Designing a nanobody against a SPOR domain-containing protein

The surface this nanobody covered on its target, a SPOR domain-containing protein, was a stretch of beta strands and adjoining loops, where hydrophobic side chains lay among charged and polar ones. Every structure here was computed, and every binding outcome was predicted from a modelled interface rather than measured.

The target sequence: MLIRSQNKEVLVAFESLPNIEVSGRVISARRDMGWCCLLGEYSTKAKAMKVLDMIQEAYEEYKITCTFLTGFTGHRAIVESNDIQVNGFKELVKSFKKNMVFQMPEDSEVEA

The starting nanobody: EVQLVESGGGLVQAGGSLRLSCVASGIPLSNNYMAWYRQPPGNERDWVATIFDGRTNYADSVKGRFTVSRDNAKNTLYLQMNSLEPEDTATYYCWDLFYNIWGQGTLVTVSS

The predicted pose of the binder on its target:
Amino acid sequence: MLIRSQNKEVLVAFESLPNIEVSGRVISARRDMGWCCLLGEYSTKAKAMKVLDMIQEAYEEYKITCTFLTGFTGHRAIVESNDIQVNGFKELVKSFKKNMVFQMPEDSEVEA
Amino acid sequence: EVQLVESGGGLVQAGGSLRLSCVASGIPLSNNYMAWYRQPPGNERDWVATIFDGRTNYADSVKGRFTVSRDNAKNTLYLQMNSLEPEDTATYYCWDLFYNIWGQGTLVTVSS
Repeated sequence: MLIRSQNKEVLVAFESLPNIEVSGRVISARRDMGWCCLLGEYSTKAKAMKVLDMIQEAYEEYKITCTFLTGFTGHRAIVESNDIQVNGFKELVKSFKKNMVFQMPEDSEVEA
Repeated sequence: EVQLVESGGGLVQAGGSLRLSCVASGIPLSNNYMAWYRQPPGNERDWVATIFDGRTNYADSVKGRFTVSRDNAKNTLYLQMNSLEPEDTATYYCWDLFYNIWGQGTLVTVSS
């Protein structure tokens, strides 16, 4: 899963990050002592904590969808079906594409 | 080796002005995400102002009175504080997100 920063200028791979942390009002990612990336800034710590929960939920959904699509049943459904019979699978692929990138929300979009 | 050192604090009467300085050593300030925080006596640290990549943000309580700036040639972050009020009495700290480092603080006392 990719995360796009709040200012939309940075795109990071979630799986490459050893942590994502809240420091006061900001959410940042660190890989090691020499690398830090600002993901978002919020008006309160409570909003920043809510967004951290949203990142966790997005990754859980992404991993579930990814596991299903790479499963043997998913591959067989694509190979063995006519185009009409794969409509449920097409909707799943659309959902997966929607979940590949987590956009850090604007402060006004967060309720905490 | 990496240090932030605040200076310019002192006693000032209400309506007065002060300029705080934060000199960095061992790191360039460049376009790092940096902030000023303050800790009033007996209270928690409160956010005051942020500078990141030429953009600035302020807490509502200081907006229009305080200005954050940086001088990359002097490796120094500034906080210009105008129209000071007794409620501005606090120890002021400089913070760098990328290194997660704080200065030792400089005390500002505003007398009525």

Residues are numbered sequentially along each chain, without an antibody scheme. Of the binder's loops, CDR1 placed Y33 against target V26, L38 and E41, CDR2 rested F52 on target L38, and CDR3 supplied W95, L97 and F98. Framework residue W47 leaned on target R25. Each variant was built from the best binder so far, called the baseline, and compared with it.

The first variant combined Y33->R, D53->A, N57->T and L97->R. Y33 had hydrogen-bonded to target E41, and L97 had covered target V26, S28, C36 and L38. In CDR2, N57 had grazed E41 and D53 had no steady partner. After these edits, the binder was predicted to hold on more loosely than the baseline. It could not be placed reliably, perhaps because the arginines brought charge to a hydrophobic patch.

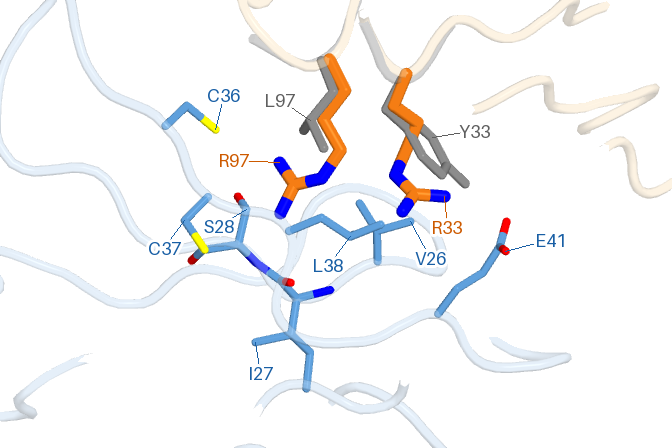
L97->R and Y33->R overlaid on the earlier pose, with old side chains gray, new ones orange, and target residues including V26, C36, L38 and E41 blue. Throughout, dashed lines are the polar contacts of just the one model drawn; a bond that most other predictions lack is treated as absent in the text.

The next variant paired T50->R with N57->L in CDR2. Both old residues had brushed target E41, and T50 also R25. The predicted verdict was beneficial, and this became the baseline. R50 formed a salt bridge with E41, while L57 only skimmed R25 and E41. The new charge pair was the likelier cause, though neither edit was tested alone.

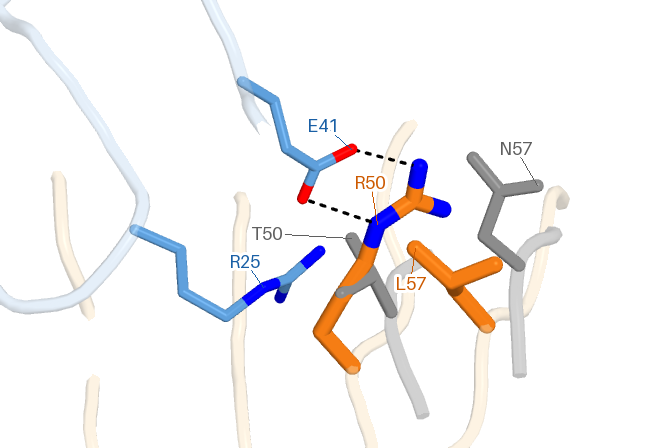
T50->R and N57->L beside target R25 and E41.

Then came L57->M and F98->N. L57 had sat at the rim, while F98 had rested on target C36 and made a backbone hydrogen bond to target R30. For predicted binding, the pair was neutral, so the baseline stayed. M57 remained peripheral, and N98 lost the packing but kept the bond, which may have mattered more than the ring at this stage.

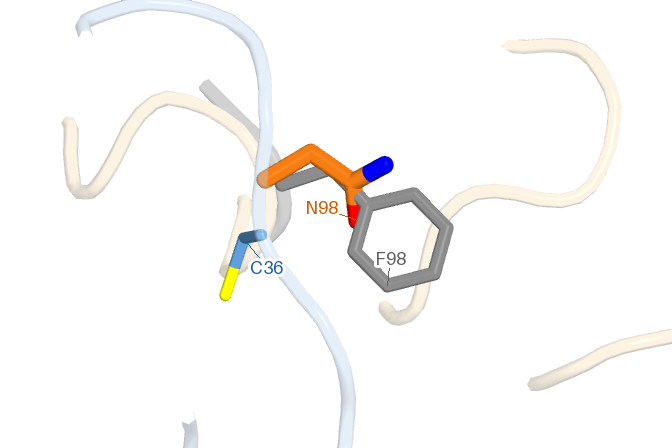
F98->N beside target C36.

Another variant carried R50->E, F52->M, L97->F and Y99->F. R50 had paired with target E41, F52 had touched L38, L97 had lain on V26 and L38, and Y99 in CDR3 had lacked a stable contact. On this prediction, the edits would make binding stronger, and all were carried forward. F97 spread across target V26, S28, C36 and L38, while M52 and F99 made only glancing contact. E50 bridged to target R25, though near the like charge of E41. Elsewhere, binder Y37 engaged target G24 and R25, and binder N100 bonded to target E21. The broader ring at 97 plausibly helped, but its share could not be separated.

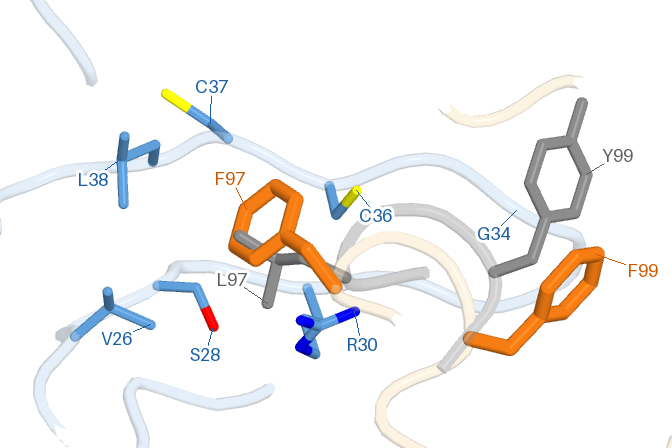
L97->F and Y99->F with target V26, S28, R30, C36 and L38.

Y33->N, L57->M, F97->E and F99->V came next. Y33 and F97 had shared target V26 and L38, while L57 had grazed target R25 and F99 had grazed R30. With these edits, the binder was expected to grip far more loosely than the baseline. No dependable pose emerged. Burying a carboxylate on hydrophobic side chains is costly, which may have compounded the loss of the rings.

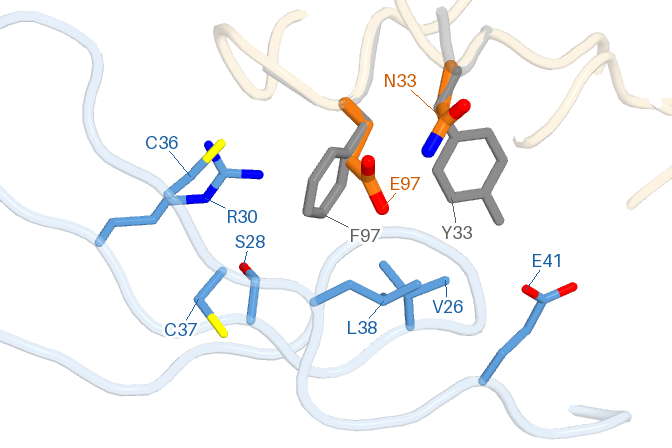
F97->E and Y33->N overlaid on the earlier pose, near target V26, C36, L38 and E41.

The following variant made F97->R and F98->I. F97 had covered the hydrophobic patch, and F98 had pressed on target G34 and C36. The computed verdict was strongly detrimental, and the binder's position was uncertain. As with glutamate, a charged side chain at 97 probably suited this surface poorly.

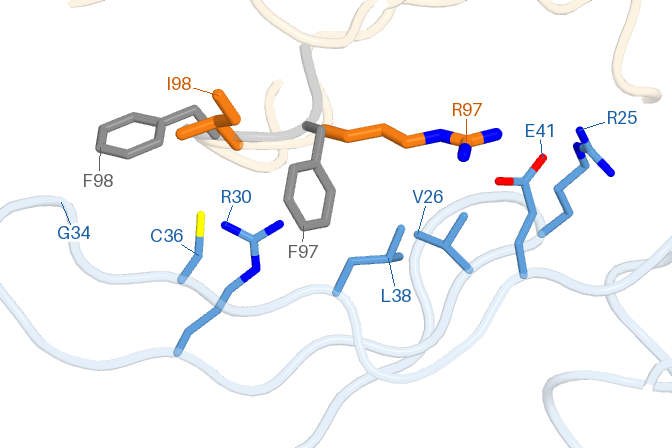
F97->R and F98->I overlaid on the earlier pose, near target V26, G34, C36 and L38.

M52->H, F97->T, F98->Q and N100->R were tried together. Both phenylalanines had touched target C36, M52 had brushed E41, and N100 in CDR3 had hydrogen-bonded to target E21 and S23 while leaning on R30. For modelled binding, the set was highly detrimental. There was no trustworthy pose to inspect, but trading both rings for polar groups likely removed much of the loop's packing.

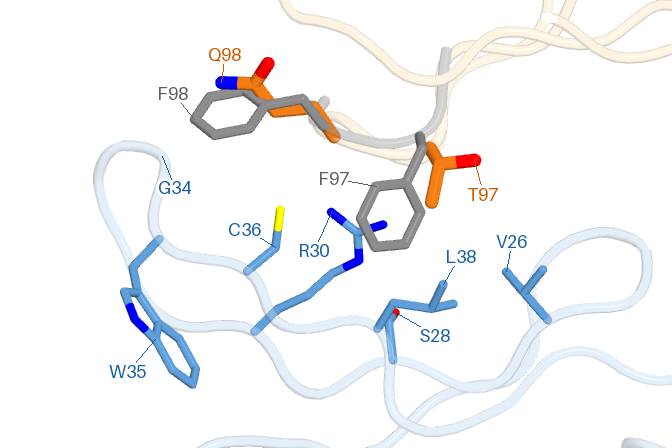
F97->T and F98->Q overlaid on the earlier pose, near target V26, G34, C36 and L38.

Next were E50->R and N100->K. E50 had sat between target R25 and E41, and N100 had bonded to E21 and S23. On this prediction, the pair would make binding far stronger, and it became the baseline. R50 regained its salt bridge with E41. K100 formed another with target E21, lay against S23 and hydrogen-bonded to S28, despite the nearby positive R30. Binder Y37 lost its contacts, but Y33 added packing on target E41, F97 on C37 and F98 on M33. Giving each of these target glutamates a positive partner probably explained the gain.

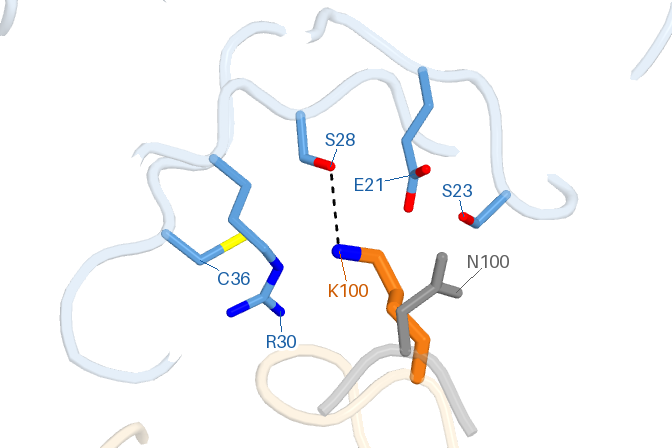
N100->K among target E21, S23, S28, R30 and C36.

R50->L and F98->A followed. R50 had paired with target E41, and F98 had by now stretched along target M33, G34, W35 and C36. After these edits, the modelled hold was much looser than the baseline's. No clear pose was found. Leucine cannot form a salt bridge and alanine covers little surface, so either loss could have been responsible.

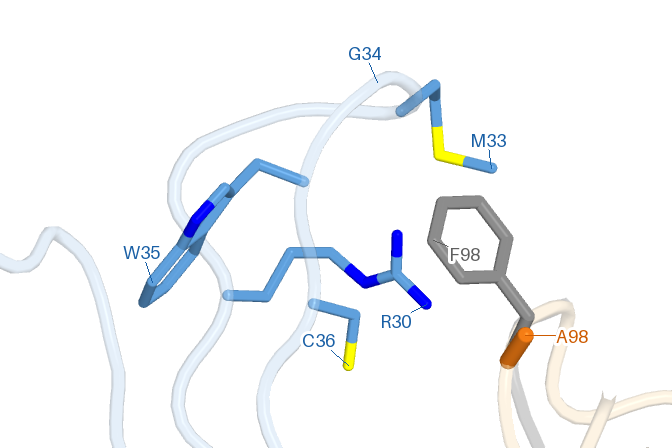
F98->A overlaid on the earlier pose, near target R30, M33, G34, W35 and C36.

Another variant joined Y33->V to F98->L. Y33 had reached target V26, L38 and E41, and F98 had lined the target from M33 to C36. The prediction judged it severely detrimental, with no reliable placement. Both replacements were hydrophobic, suggesting that reach, ring shape or the tyrosine's hydrogen bond also counted.

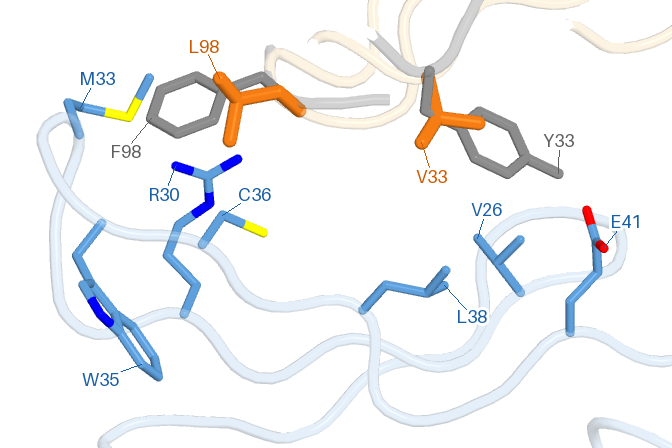
F98->L and Y33->V overlaid on the earlier pose, near target V26, M33, C36, L38 and E41.

The next set was Y33->A, L57->M, W95->Y and F99->W. Y33 had bonded to target E41 and F99 had rested on target M33, while L57 had skimmed R25 and E41, and W95 had skimmed S23 and V26. For predicted binding, this was very detrimental. The new contacts were unresolved. Stripping away the ring at 33 was a plausible cause, although the CDR3 edits may have contributed.

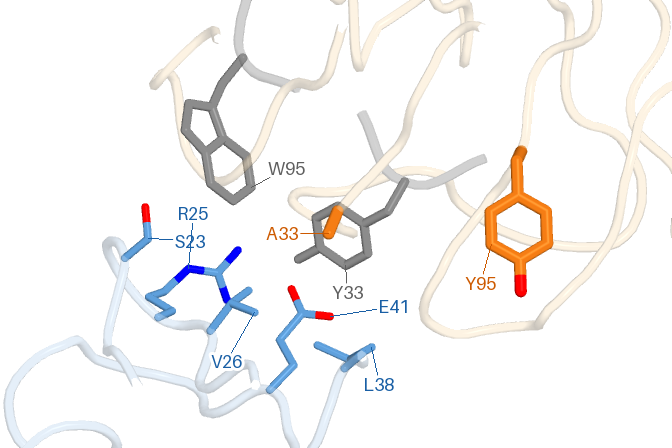
Y33->A and W95->Y with target S23, R25, V26, L38 and E41.

Y33->H, L57->I, F98->Y and F99->E were then combined. Y33 had covered target V26 and L38, L57 had stayed at the rim, and both phenylalanines had met target M33. By this calculation, the edits would make binding much weaker. The model offered no convincing pose. Keeping rings at 33 and 98 was not enough here, possibly because the added polarity suited the nonpolar contacts badly.

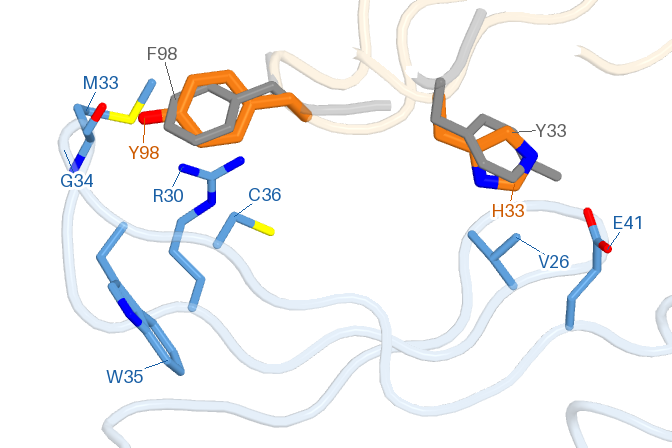
F98->Y and Y33->H overlaid on the earlier pose, near target V26, M33, W35, C36 and E41.

Y33->R and R50->Q changed the residues that had held target E41 by a hydrogen bond and a salt bridge, respectively. Afterward, the binder was predicted to hold on far more loosely than the baseline, and its placement was unclear. An arginine at 33 apparently could not stand in for both the tyrosine's packing and the charge at 50.

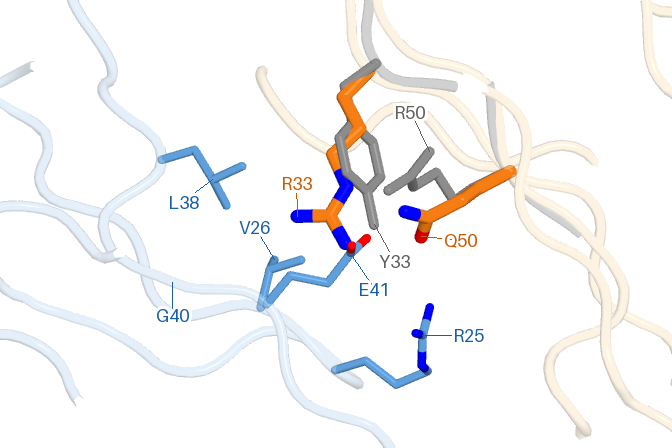
Y33->R and R50->Q overlaid on the earlier pose, near target R25, V26, L38 and E41.

F97->L and K100->N restored two starting residues. F97 had spanned target V26, S28, C36, C37 and L38, and K100 had paired with target E21. The computed verdict was heavily detrimental. L97 packed only against V26 and L38, with a backbone hydrogen bond to R30, and N100 merely brushed S23 and R30. Binder F98 also lost target M33 and W35. Reduced packing and the missing salt bridge probably weakened CDR3 as a whole.

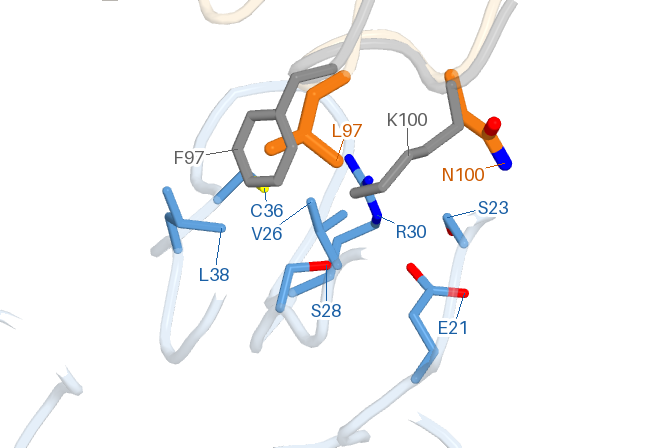
F97->L and K100->N with target E21, S23, V26, S28, R30, C36 and L38.

Then came Y33->F, R50->S, F97->L and F98->W. Y33 and R50 had bonded to target E41, and the phenylalanines had covered the hydrophobic patch and neighboring loop. For expected binding, the combination was sharply detrimental. F33 kept its packing without the hydrogen bond, S50 offered a hydrogen bond in place of the salt bridge, and L97 lost target V26. W98 rested on W35 and bonded backbone to backbone with C36, but left M33 and G34. These losses seemingly outweighed gains such as a salt bridge from binder R55 to target E9.

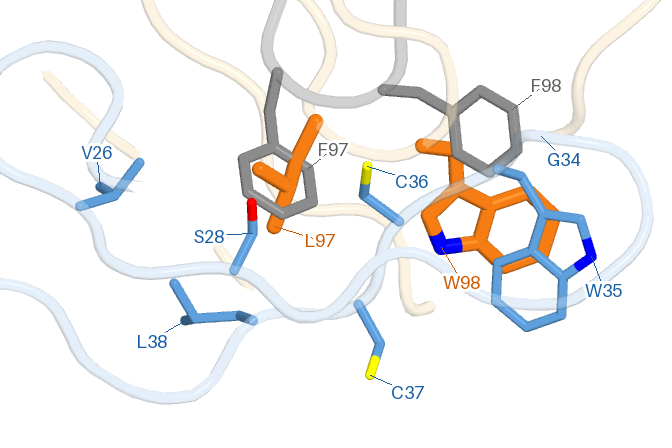
F97->L and F98->W with target V26, S28, G34, W35, C36, C37 and L38.

L57->V and W95->Y altered residues with only faint contacts, L57 to target R25 and E41, and W95 to target S23 and V26. On this prediction, they would make binding far weaker. No secure pose was obtained, and the old contacts did not explain so large a drop.

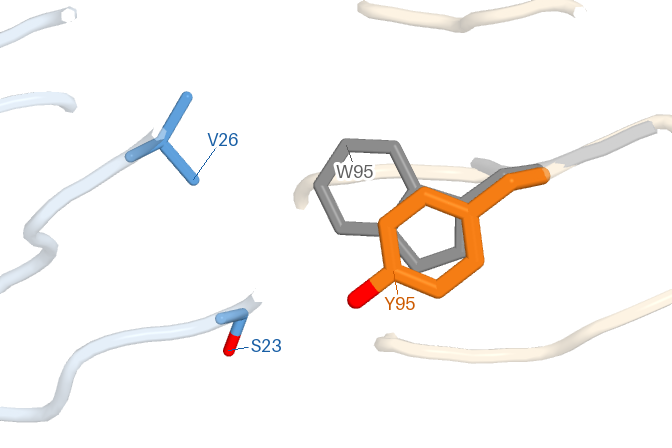
W95->Y overlaid on the earlier pose, near target S23 and V26.

R50->K was paired with F98->P. R50 had bridged to target E41, and F98 had combined its packing with a backbone hydrogen bond to target R30. After these edits, the predicted hold was far looser than the baseline's, with no well-defined pose. Proline lacks both an aromatic ring and a backbone NH, making it a likely culprit, though lysine's shorter reach may also have mattered.

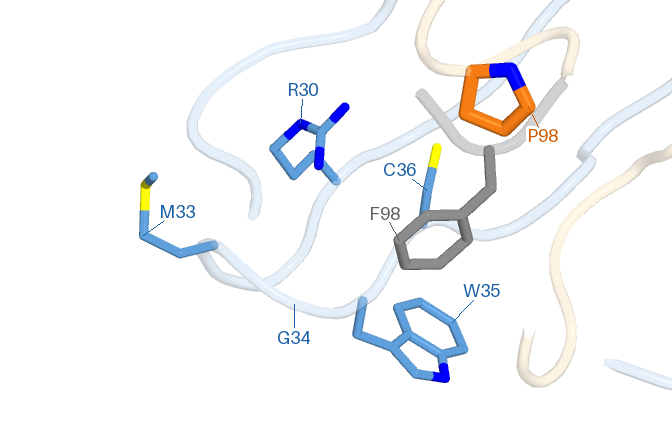
F98->P with target R30, M33, G34, W35 and C36.

The best design overall was the baseline established by E50->R and N100->K. It differed from the start by T50->R, N57->L, L97->F, Y99->F and N100->K, and was predicted to bind far better, with moderate confidence in its modelled interface.

Its sequence: EVQLVESGGGLVQAGGSLRLSCVASGIPLSNNYMAWYRQPPGNERDWVARIMDGRTLYADSVKGRFTVSRDNAKNTLYLQMNSLEPEDTATYYCWDFFFKIWGQGTLVTVSS

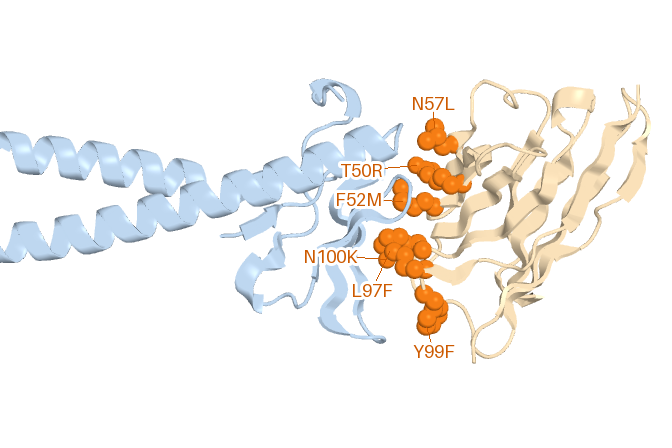
The whole final complex, with the target pale blue, the binder pale orange and side chains that differ from the start as orange spheres.

The predictions favored an aromatic center flanked by positive charges. In the center, binder F97 covered the strand surface around target V26, C36 and L38, while F98 lined target M33 to C36 and bonded through its backbone to R30. Binder Y33 both packed and hydrogen-bonded to target E41. On the flanks, binder R50 paired with target E41 and K100 with target E21. Binder W47 and F99 added support on target R25 and M33.

The predictions disfavored variants with charged or small polar residues at 97, anything tried in place of tyrosine at 33, or tyrosine in place of W95. Position 98 tolerated asparagine early on, and position 50 accepted glutamate facing target R25, but once R50, F97 and K100 were together, every variant that changed 50 or 98 fared far worse. Because edits always came in groups, the evidence best supported the arrangement as a whole: rings on the hydrophobic patch, and a long, positive side chain facing each of target E21 and E41.